The target is a UspA domain-containing protein from Actinomycetes.

Target sequence: MFTRILVAVDASSRAGRILTEVEDLARATGAAVHVLHAGESEIIYDQMVELEDGATAAATVDQAVARLRAAGLTADGEVVEVLHENVPYAVLERARALRADLVVLGPRHHGRIGALLGGSVTHEVSLHAPVSLLLVV

Starting minibinder sequence: SPRINILIIEGGYLSAKAIDKIFEKMEEVSAKGKKVVDATIDDDGELDFEVEDAEEDEKYNILTVKVQ

Structure prediction before any mutation:
Amino acid sequence: MFTRILVAVDASSRAGRILTEVEDLARATGAAVHVLHAGESEIIYDQMVELEDGATAAATVDQAVARLRAAGLTADGEVVEVLHENVPYAVLERARALRADLVVLGPRHHGRIGALLGGSVTHEVSLHAPVSLLLVV
Amino acid sequence: SPRINILIIEGGYLSAKAIDKIFEKMEEVSAKGKKVVDATIDDDGELDFEVEDAEEDEKYNILTVKVQ
């Protein structure tokens, strides 16, 4: 039984499929939904440079939240600005901070989570609370 | 540290009820040092699980379910 779901979305056409799974789960469990979009950045000459337009990032979250609310769910969302390589950690750390008990990810995050699981887990993404991951590929 | 349960859905959707039961089973057997290695739907529409011993140092319980 889930009480708080964090779903990581992007601007891709696959966001709809991920949100369908989340809607079904949240409706069945009564869970509140938190939409996260990682706005990716790079360090170039000591400056953090956004790789994605900020208006696009905000629209991605707003559209997902609006869809979830139109489905009758309790939903909110945020954009977090992170370096590209840190996206998996930012997602998991945000889930911990929000006390999410489920994190839902799409295909764009699958390879990064795989790398995290396959060898770079030593950074101890400290999911001290029990959390489940659902990858929709 | 508690193990992280990871469910990967390939090729389609599982119902919310099935997903909830899979995670519940994964959590149940993880507490006993075991892991789910397969999940199938039997003729009655119930989930049937295959369970094995988990390695002591595994941090993740990973299950992939291919859905049509």
């Amino acid at each position: 039984m889930f009480t708080r779901i964090l779903v990581a979305v992007d601007a891709s056409s696959r966001a709809g499929r991920i949100l369908t799974e989340v809607e079904d789960l949240a409706r069945a469990t009564g869970a509140a939904v938190h939409v996260l979009h990682a706005g990716e950045s790079e360090i170039i000459y000591d400056q953090m440079v956004e790789l994605e337009d900020g208006a696009t990032a905000a629209a991605t979250v707003d559209q997902a939240v609006a869809r979830l609310r139109a489905a009758g769910l309790t939903a909110d969302g945020e954009v977090v600005e992170v370096l590209h390589e840190n996206v998996p950690y930012a997602v998991l750390e945000r889930a911990r901070a929000l006390r999410a008990d489920l994190v839902v990810l799409g295909p764009r995050h699958h390879g990064r989570i795989g790398a995290l699981l396959g060898g770079s887990v030593t950074h101890e993404v400290s999911l001290h609370a029990p959390v489940s991951l659902l990858l929709v590929v | 540290s508690p193990r992280i349960n990871i469910l990967i859905i390939e090729g389609g959707y599982l119902s919310a009820k099935a997903i909830d039961k899979i995670f519940e089973k994964m959590e149940e057997v993880s507490a006993k040092g075991k892991k789910v290695v397969d999940a199938t739907i039997d003729d009655d529409g119930e989930l049937d699980f295959e369970v094995e011993d988990a390695e002591e140092d595994e941090k993740y319980n990973i299950l992939t379910v291919k859905v049509q």

All structures and binding effects described here are computed, and none is measured.

The first design carries Ile4→Arg/Tyr60→Asn. In the starting binder, Ile4 on the first strand rests against target Leu133, and Tyr60 on the fourth strand against target Leu117. For this pair, the model expects binding to fall. It finds no reliable bound arrangement, possibly because two hydrophobic contacts are disturbed at once, and the starting sequence remains the parent.

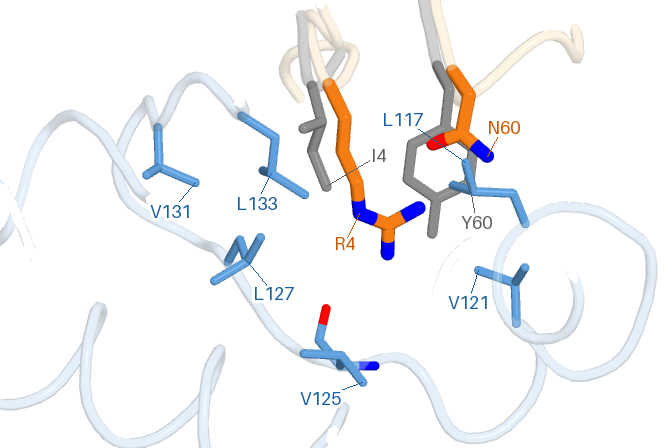
Ile4→Arg/Tyr60→Asn is overlaid on the parent's pose near target Leu117 and Leu133, with old side chains gray, new ones orange and target residues blue. Each close-up shows one of several predicted models, with close polar atoms joined by dashes; the text follows the consensus of the predictions, so the two can differ.

In Ile9→Leu/Tyr60→His, the same tyrosine changes along with binder Ile9, which touches target Leu134 and pairs its backbone with target Leu135 and Val137. After these mutations, the predicted affinity is lower. The binder cannot be placed with confidence. Leucine favors strands less than isoleucine does, but either mutation could be responsible.

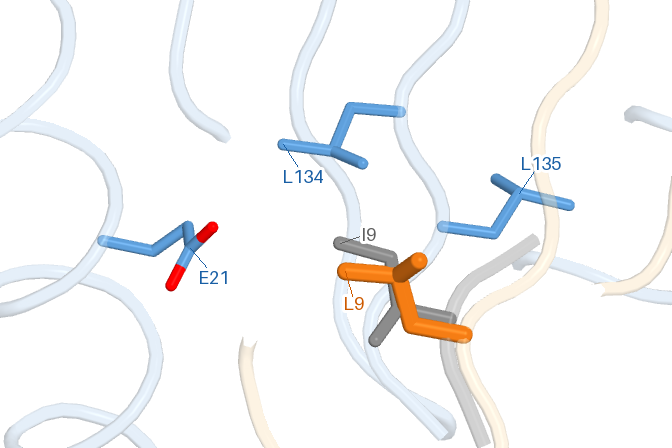
Ile9→Leu is shown with target Glu21, Leu134 and Leu135.

Leu7→Trp enlarges a first-strand residue that lies against target Leu134 and makes backbone hydrogen bonds to target Leu133 and Leu135. The variant is predicted to bind worse. No dependable complex emerges, suggesting that the indole is too bulky to fit beside the paired strands.

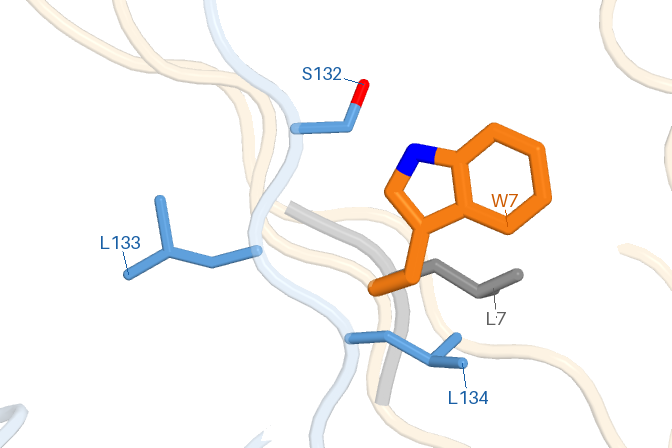
Leu7→Trp is shown beside target Ser132, Leu133 and Leu134.

Ile19→Glu alters the binder's first helix where it meets target Leu25. This variant is expected to show weaker binding than the parent. Its placement is uncertain, and the likely cost is burying a carboxylate against a hydrophobic surface.

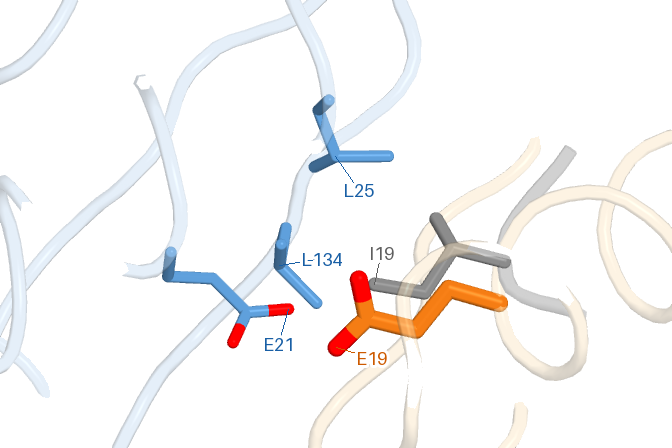
Ile19→Glu appears with target Glu21, Leu25 and Leu134.

Pro2→Asp changes a loop residue that has no persistent contact with the target. The computed outcome is a less stable complex. The model settles on no convincing pose, and the parent's contacts do not explain why.

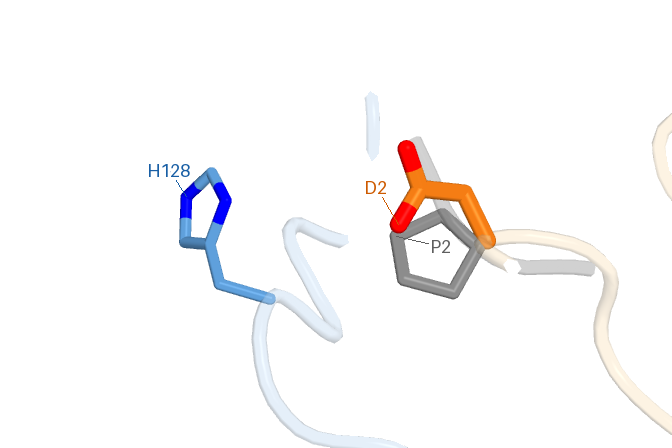
Pro2→Asp is overlaid on the parent's pose near target His128.

The next design combines Ile4→Arg/Tyr13→Arg/Asp20→Leu. Binder Ile4 touches target Leu133, loop residue Tyr13 touches target Glu21, and Asp20 in the first helix only grazes target Met1 and Phe2. Grafting these mutations onto the parent greatly improves its modelled grip, and the result becomes the new parent.

Binder Arg4 keeps the contact with target Leu133 and hydrogen-bonds to the backbone of target Ser126, Ala129 and Val131. Arg13 forms a salt bridge with target Asp24, while Leu20 nestles among target Met1, Phe2, Leu25 and Thr29. Binder Phe23 and Glu24 also gain contact with target Met1. Each new side chain plausibly suits its surroundings, but their contributions cannot be separated.

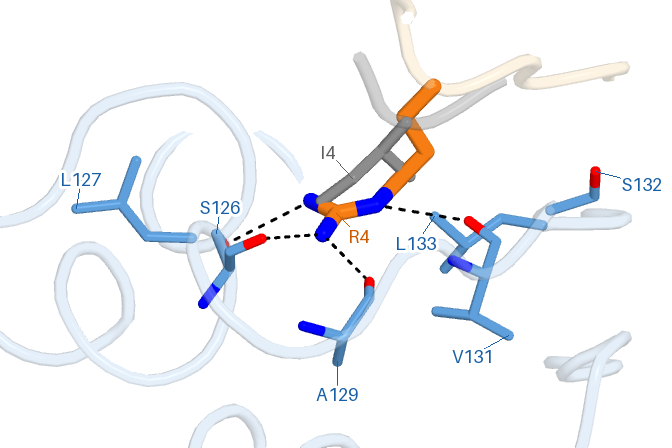
Ile4→Arg is shown with target Ser126, Ala129, Val131 and Leu133.

Asn5→Arg/Leu7→Tyr/Arg13→Trp changes two residues whose backbones pair with the target strand, along with the partner of target Asp24. The model expects binding to fall sharply. None of the new residues holds a lasting contact. An aromatic ring at binder position 7 may disrupt strand pairing, consistent with Leu7→Trp, and the lost salt bridge may add to the cost.

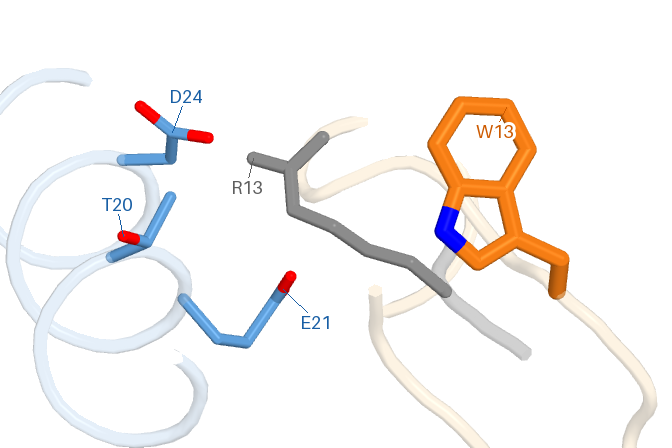
Arg13→Trp appears with target Thr20, Glu21 and Asp24.

Asp38→Gly removes a second-strand side chain that does not engage the target. Afterward, the predicted affinity is about the same. Glycine makes no steady contact either, as expected away from the interface, and the mutation is not kept.

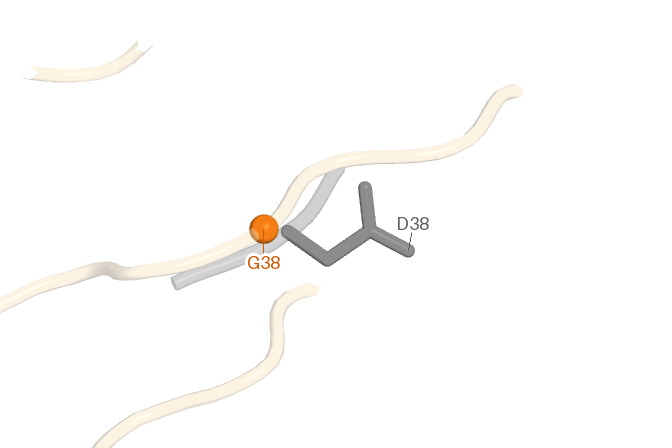
Asp38→Gly is shown with no target residue close enough to draw.

Asn5→Ser shortens a residue whose backbone hydrogen-bonds to target Leu133. The variant is predicted to bind about as well as the parent, which is retained. The bond persists, probably because it needs only main-chain atoms, and binder Ile6 picks up a contact with target Leu135.

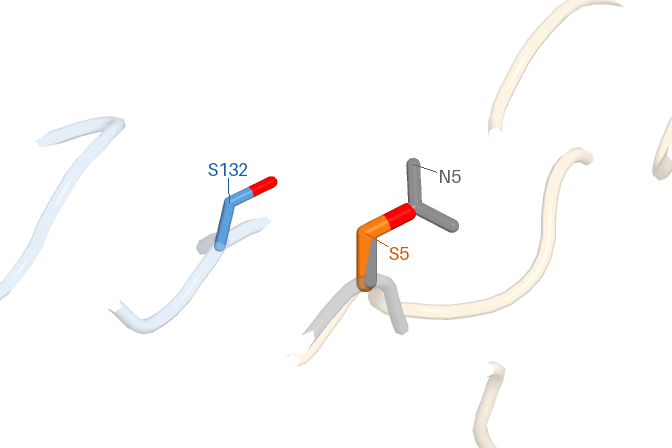
Asn5→Ser is shown beside target Ser132.

Gly11→Asn/Glu27→Arg changes a loop glycine that skims target Val137 and a first-helix glutamate with no regular partner. This variant is predicted to show stronger binding, and it becomes the parent. Binder Arg27 now lies against target Met1, whereas Asn11 remains peripheral. Elsewhere, binder Pro2 and Arg4 reach target Pro130 and Ile19 reaches target Leu134, although Arg4 loses its bond to target Ala129. The long side chain at position 27 may extend the helix's contact surface, but its effect is not isolated.

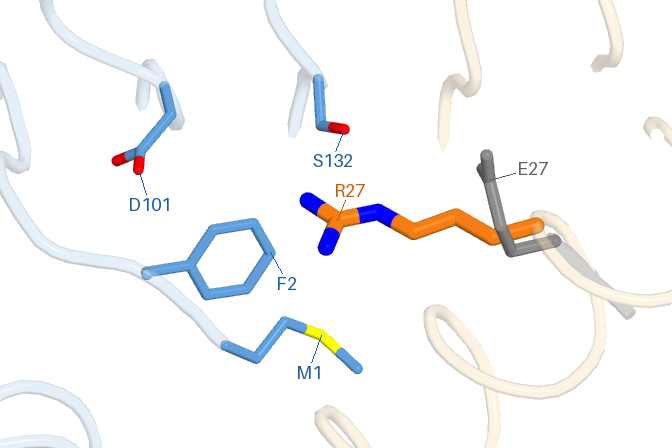
Glu27→Arg is shown with target Met1, Phe2, Asp101 and Ser132.

Ile6→Val/Leu14→Asp/Phe23→Ile spans strand, loop and helix. Binder Ile6 contacts target Leu133, Leu14 brushes target Glu21, and Phe23 sits among target Met1, Phe2, Leu102, Ser132 and Leu134. The computed outcome is a strongly destabilized complex. No reliable pose is found. Smaller side chains probably underfill the hydrophobic interface, and the aspartate may repel target Glu21.

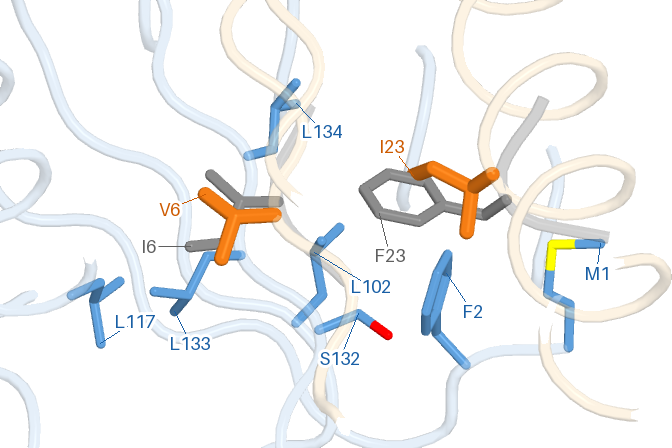
Phe23→Ile and Ile6→Val appear with target Phe2, Leu102, Leu117, Leu133 and Leu134.

Pro2→Tyr/Arg4→Phe/Leu14→Lys replaces both binder residues touching target Pro130, plus the leucine near target Glu21. Grafting it onto the parent loosens the predicted grip. Binder Tyr2 pairs its backbone with target Ser126, Phe4 meets target Thr122, Val125, Ser126 and Val131, and further hydrogen bonds appear elsewhere. These gains do not explain the decline, which may reflect losing the bond from Arg4 to the backbone of target Val131.

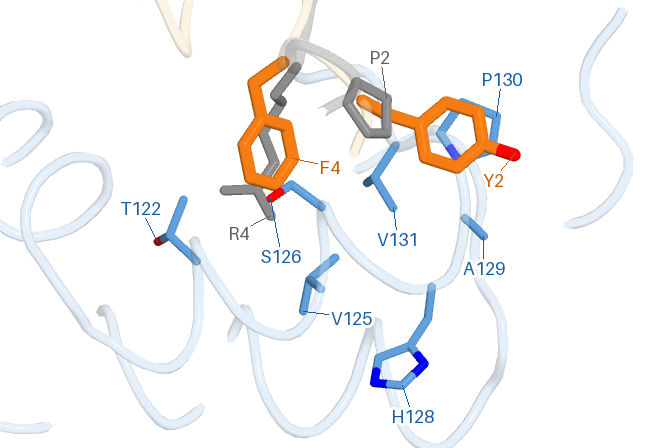
Arg4→Phe and Pro2→Tyr are shown with target Thr122, Ser126, Pro130 and Val131.

Pro2→Arg/Arg3→Met/Phe23→Tyr changes two loop residues near target Pro130 and the ring lodged against target Leu102 and Leu134. The model expects binding to fall. Neither new loop residue holds on to the target. Binder Tyr23 hydrogen-bonds to the backbone of target Leu133 but leaves both Leu102 and Leu134, suggesting that a hydroxyl fits this hydrophobic site poorly.

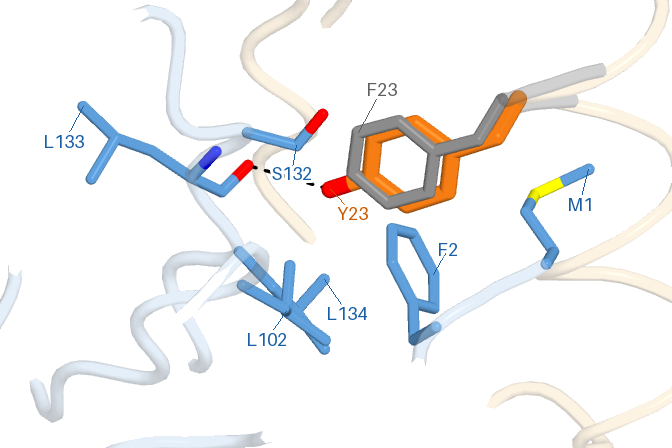
Phe23→Tyr appears with target Met1, Phe2, Leu102, Ser132, Leu133 and Leu134.

Tyr60→Asn, now made alone, removes the ring resting on target Leu117. After this mutation, the predicted affinity is higher, and the design becomes the parent. Binder Asn60 scarcely reaches that leucine, while Asn11 gains a backbone hydrogen bond with target Val137. The smaller residue may let the strands pair more fully. The same mutation was part of the unfavorable first design, so its effect appears to depend on the rest of the interface.

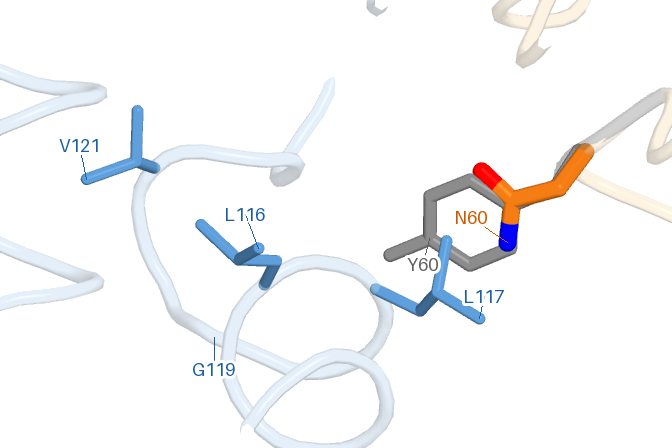
Tyr60→Asn is shown with target Leu116, Leu117, Gly119 and Val121.

In Ile8→Met/Arg13→Phe/Leu14→His, the original isoleucine touches target Leu135, the arginine by now forms salt bridges with target Glu21 and Asp24, and the leucine grazes that glutamate. The variant is predicted to bind worse. Binder Met8 extends to target Val137 and His14 hydrogen-bonds to target Glu21, but Phe13 hardly engages and Leu20 loses target Met1. Poorer contact along the loop and helix may outweigh the gains.

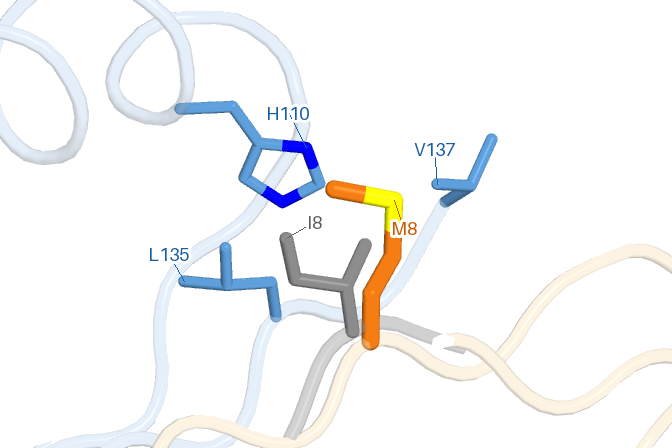
Ile8→Met appears with target His110, Leu135 and Val137.

Arg13→Leu/Glu24→Gln replaces the same salt-bridging arginine and a helix residue touching target Met1. Binding is expected to be on par with the parent, which stays. Binder Leu13 leans on target Glu21, and Gln24 keeps the methionine contact. The salt bridges thus seem dispensable, unless the glutamine offsets their loss.

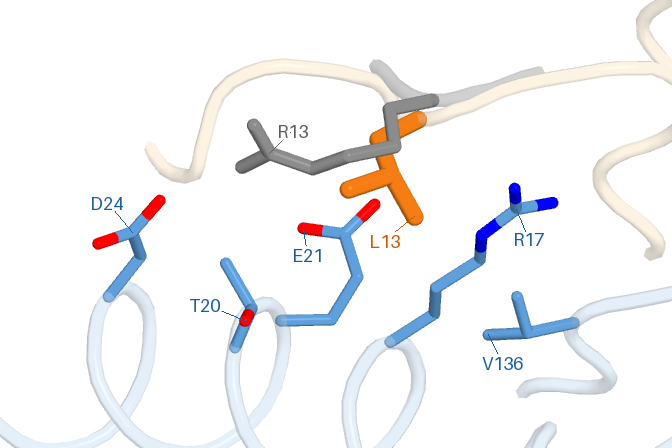
Arg13→Leu is shown with target Arg17, Thr20, Glu21 and Asp24.

Arg13→Tyr/Lys59→Pro/Asn60→Tyr restores two starting tyrosines, in place of the salt-bridging arginine and the asparagine near target Leu117, and changes a loop lysine with no stable contact. The computed outcome is a destabilized complex. Binder Tyr13 hydrogen-bonds to target Asp24, Tyr60 touches target Leu117 and Thr122, and Pro59 stays unengaged. Reversing the favorable Tyr60→Asn probably contributes.

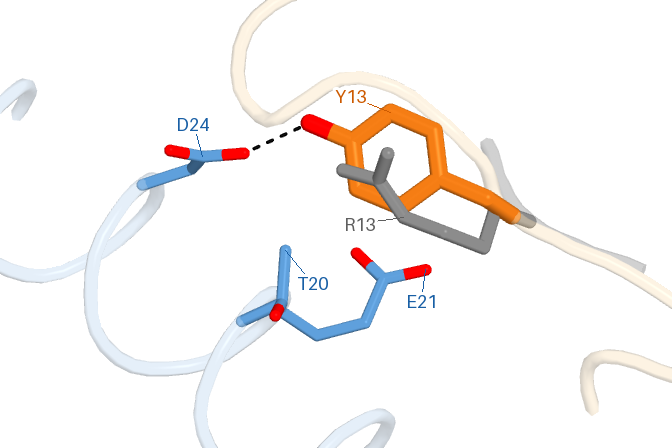
Arg13→Tyr is shown beside target Thr20, Glu21 and Asp24.

Leu14→Lys/Arg27→Ile alters the loop residue near target Glu21 and the helix residue lying against target Met1. Grafting the pair onto the parent greatly loosens its modelled grip. Binder Lys14 forms no salt bridge, Ile27 only brushes target Met1 and Ser132, and Arg4 loses target Pro130. Isoleucine may lack the necessary reach, although the lysine could share the blame.

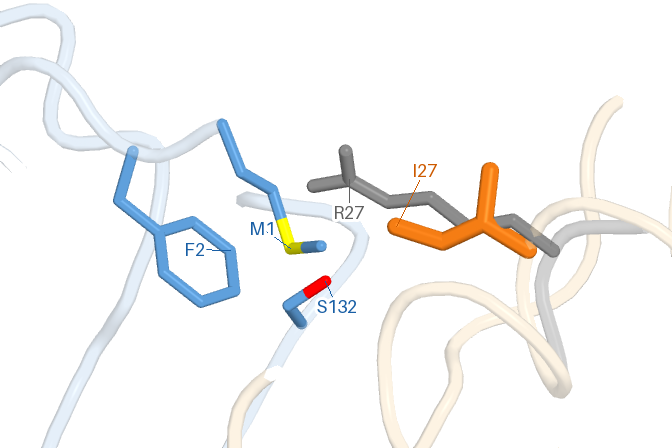
Arg27→Ile appears with target Met1, Phe2 and Ser132.

Arg3→Ile/Phe23→Gln changes a residue at the edge of target Pro130 and the ring seated among target Met1, Phe2, Leu102, Ser132 and Leu134. The model expects binding to fall steeply. Binder Gln23 retains only target Phe2, Ile3 stays marginal, and Arg4 loses its bond to target Val131. Vacating the hydrophobic site is the likely cause, and a new salt bridge from binder Lys59 to target Glu124 does not compensate.

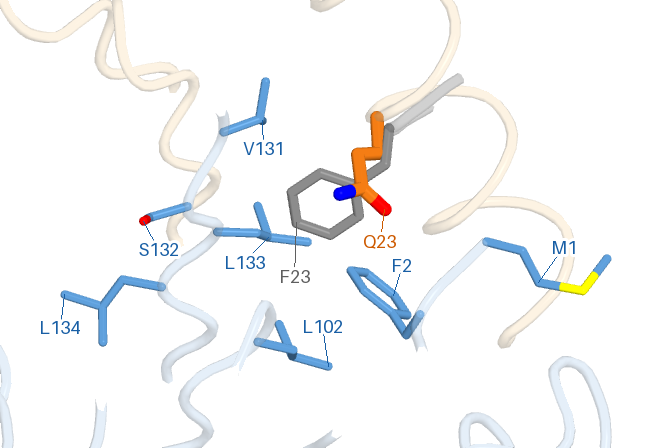
Phe23→Gln is shown with target Met1, Phe2, Leu102, Ser132 and Leu134.

The best design overall carries Ile4→Arg/Gly11→Asn/Tyr13→Arg/Asp20→Leu/Glu27→Arg/Tyr60→Asn. It is predicted to bind far better than the starting binder, with a confidently modelled interface.

Final sequence: SPRRNILIIENGRLSAKAILKIFEKMREVSAKGKKVVDATIDDDGELDFEVEDAEEDEKNNILTVKVQ

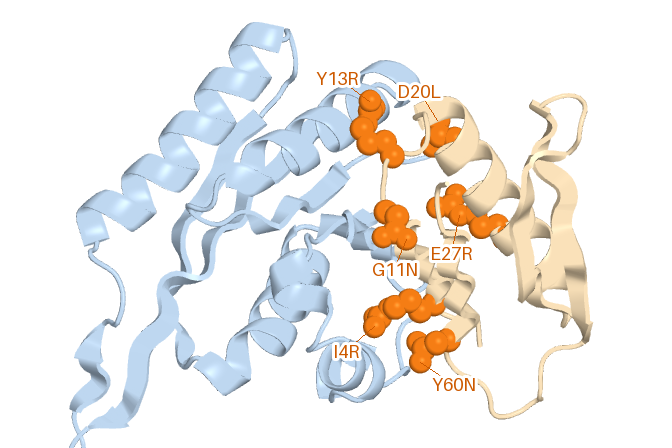
The final complex is shown with the target in pale blue, the binder in pale orange and side chains that differ from the start as orange spheres.

The predictions favor a binder that pairs its first strand with target Leu133 to Val137, through the backbones of binder positions 5, 7 and 9 and the adjoining loop position 11. Aliphatic side chains suit binder positions 6 to 9, while position 5 accepts asparagine or serine. Arginine at position 4 offers both packing and a hydrogen bond to the backbone of the preceding target loop.

On the binder's first helix, the predictions favor hydrophobic Ile19, Leu20 and Phe23 against the patch around target Met1, Phe2, Leu25, Leu102 and Leu134, with the long Arg27 at its rim. Binder Arg13 complements target Glu21 and Asp24, though leucine appears tolerable, and asparagine is preferred to tyrosine at position 60 once the other mutations are in place.

Single mutations argue against a bulky ring at binder position 7 and acidic residues at positions 2 and 19. Combined mutations argue, less directly, against aromatics at position 13 and against replacing Leu14, Phe23 or Arg27. Extra contacts at the margins do not improve predicted binding when they come at the expense of the central ones.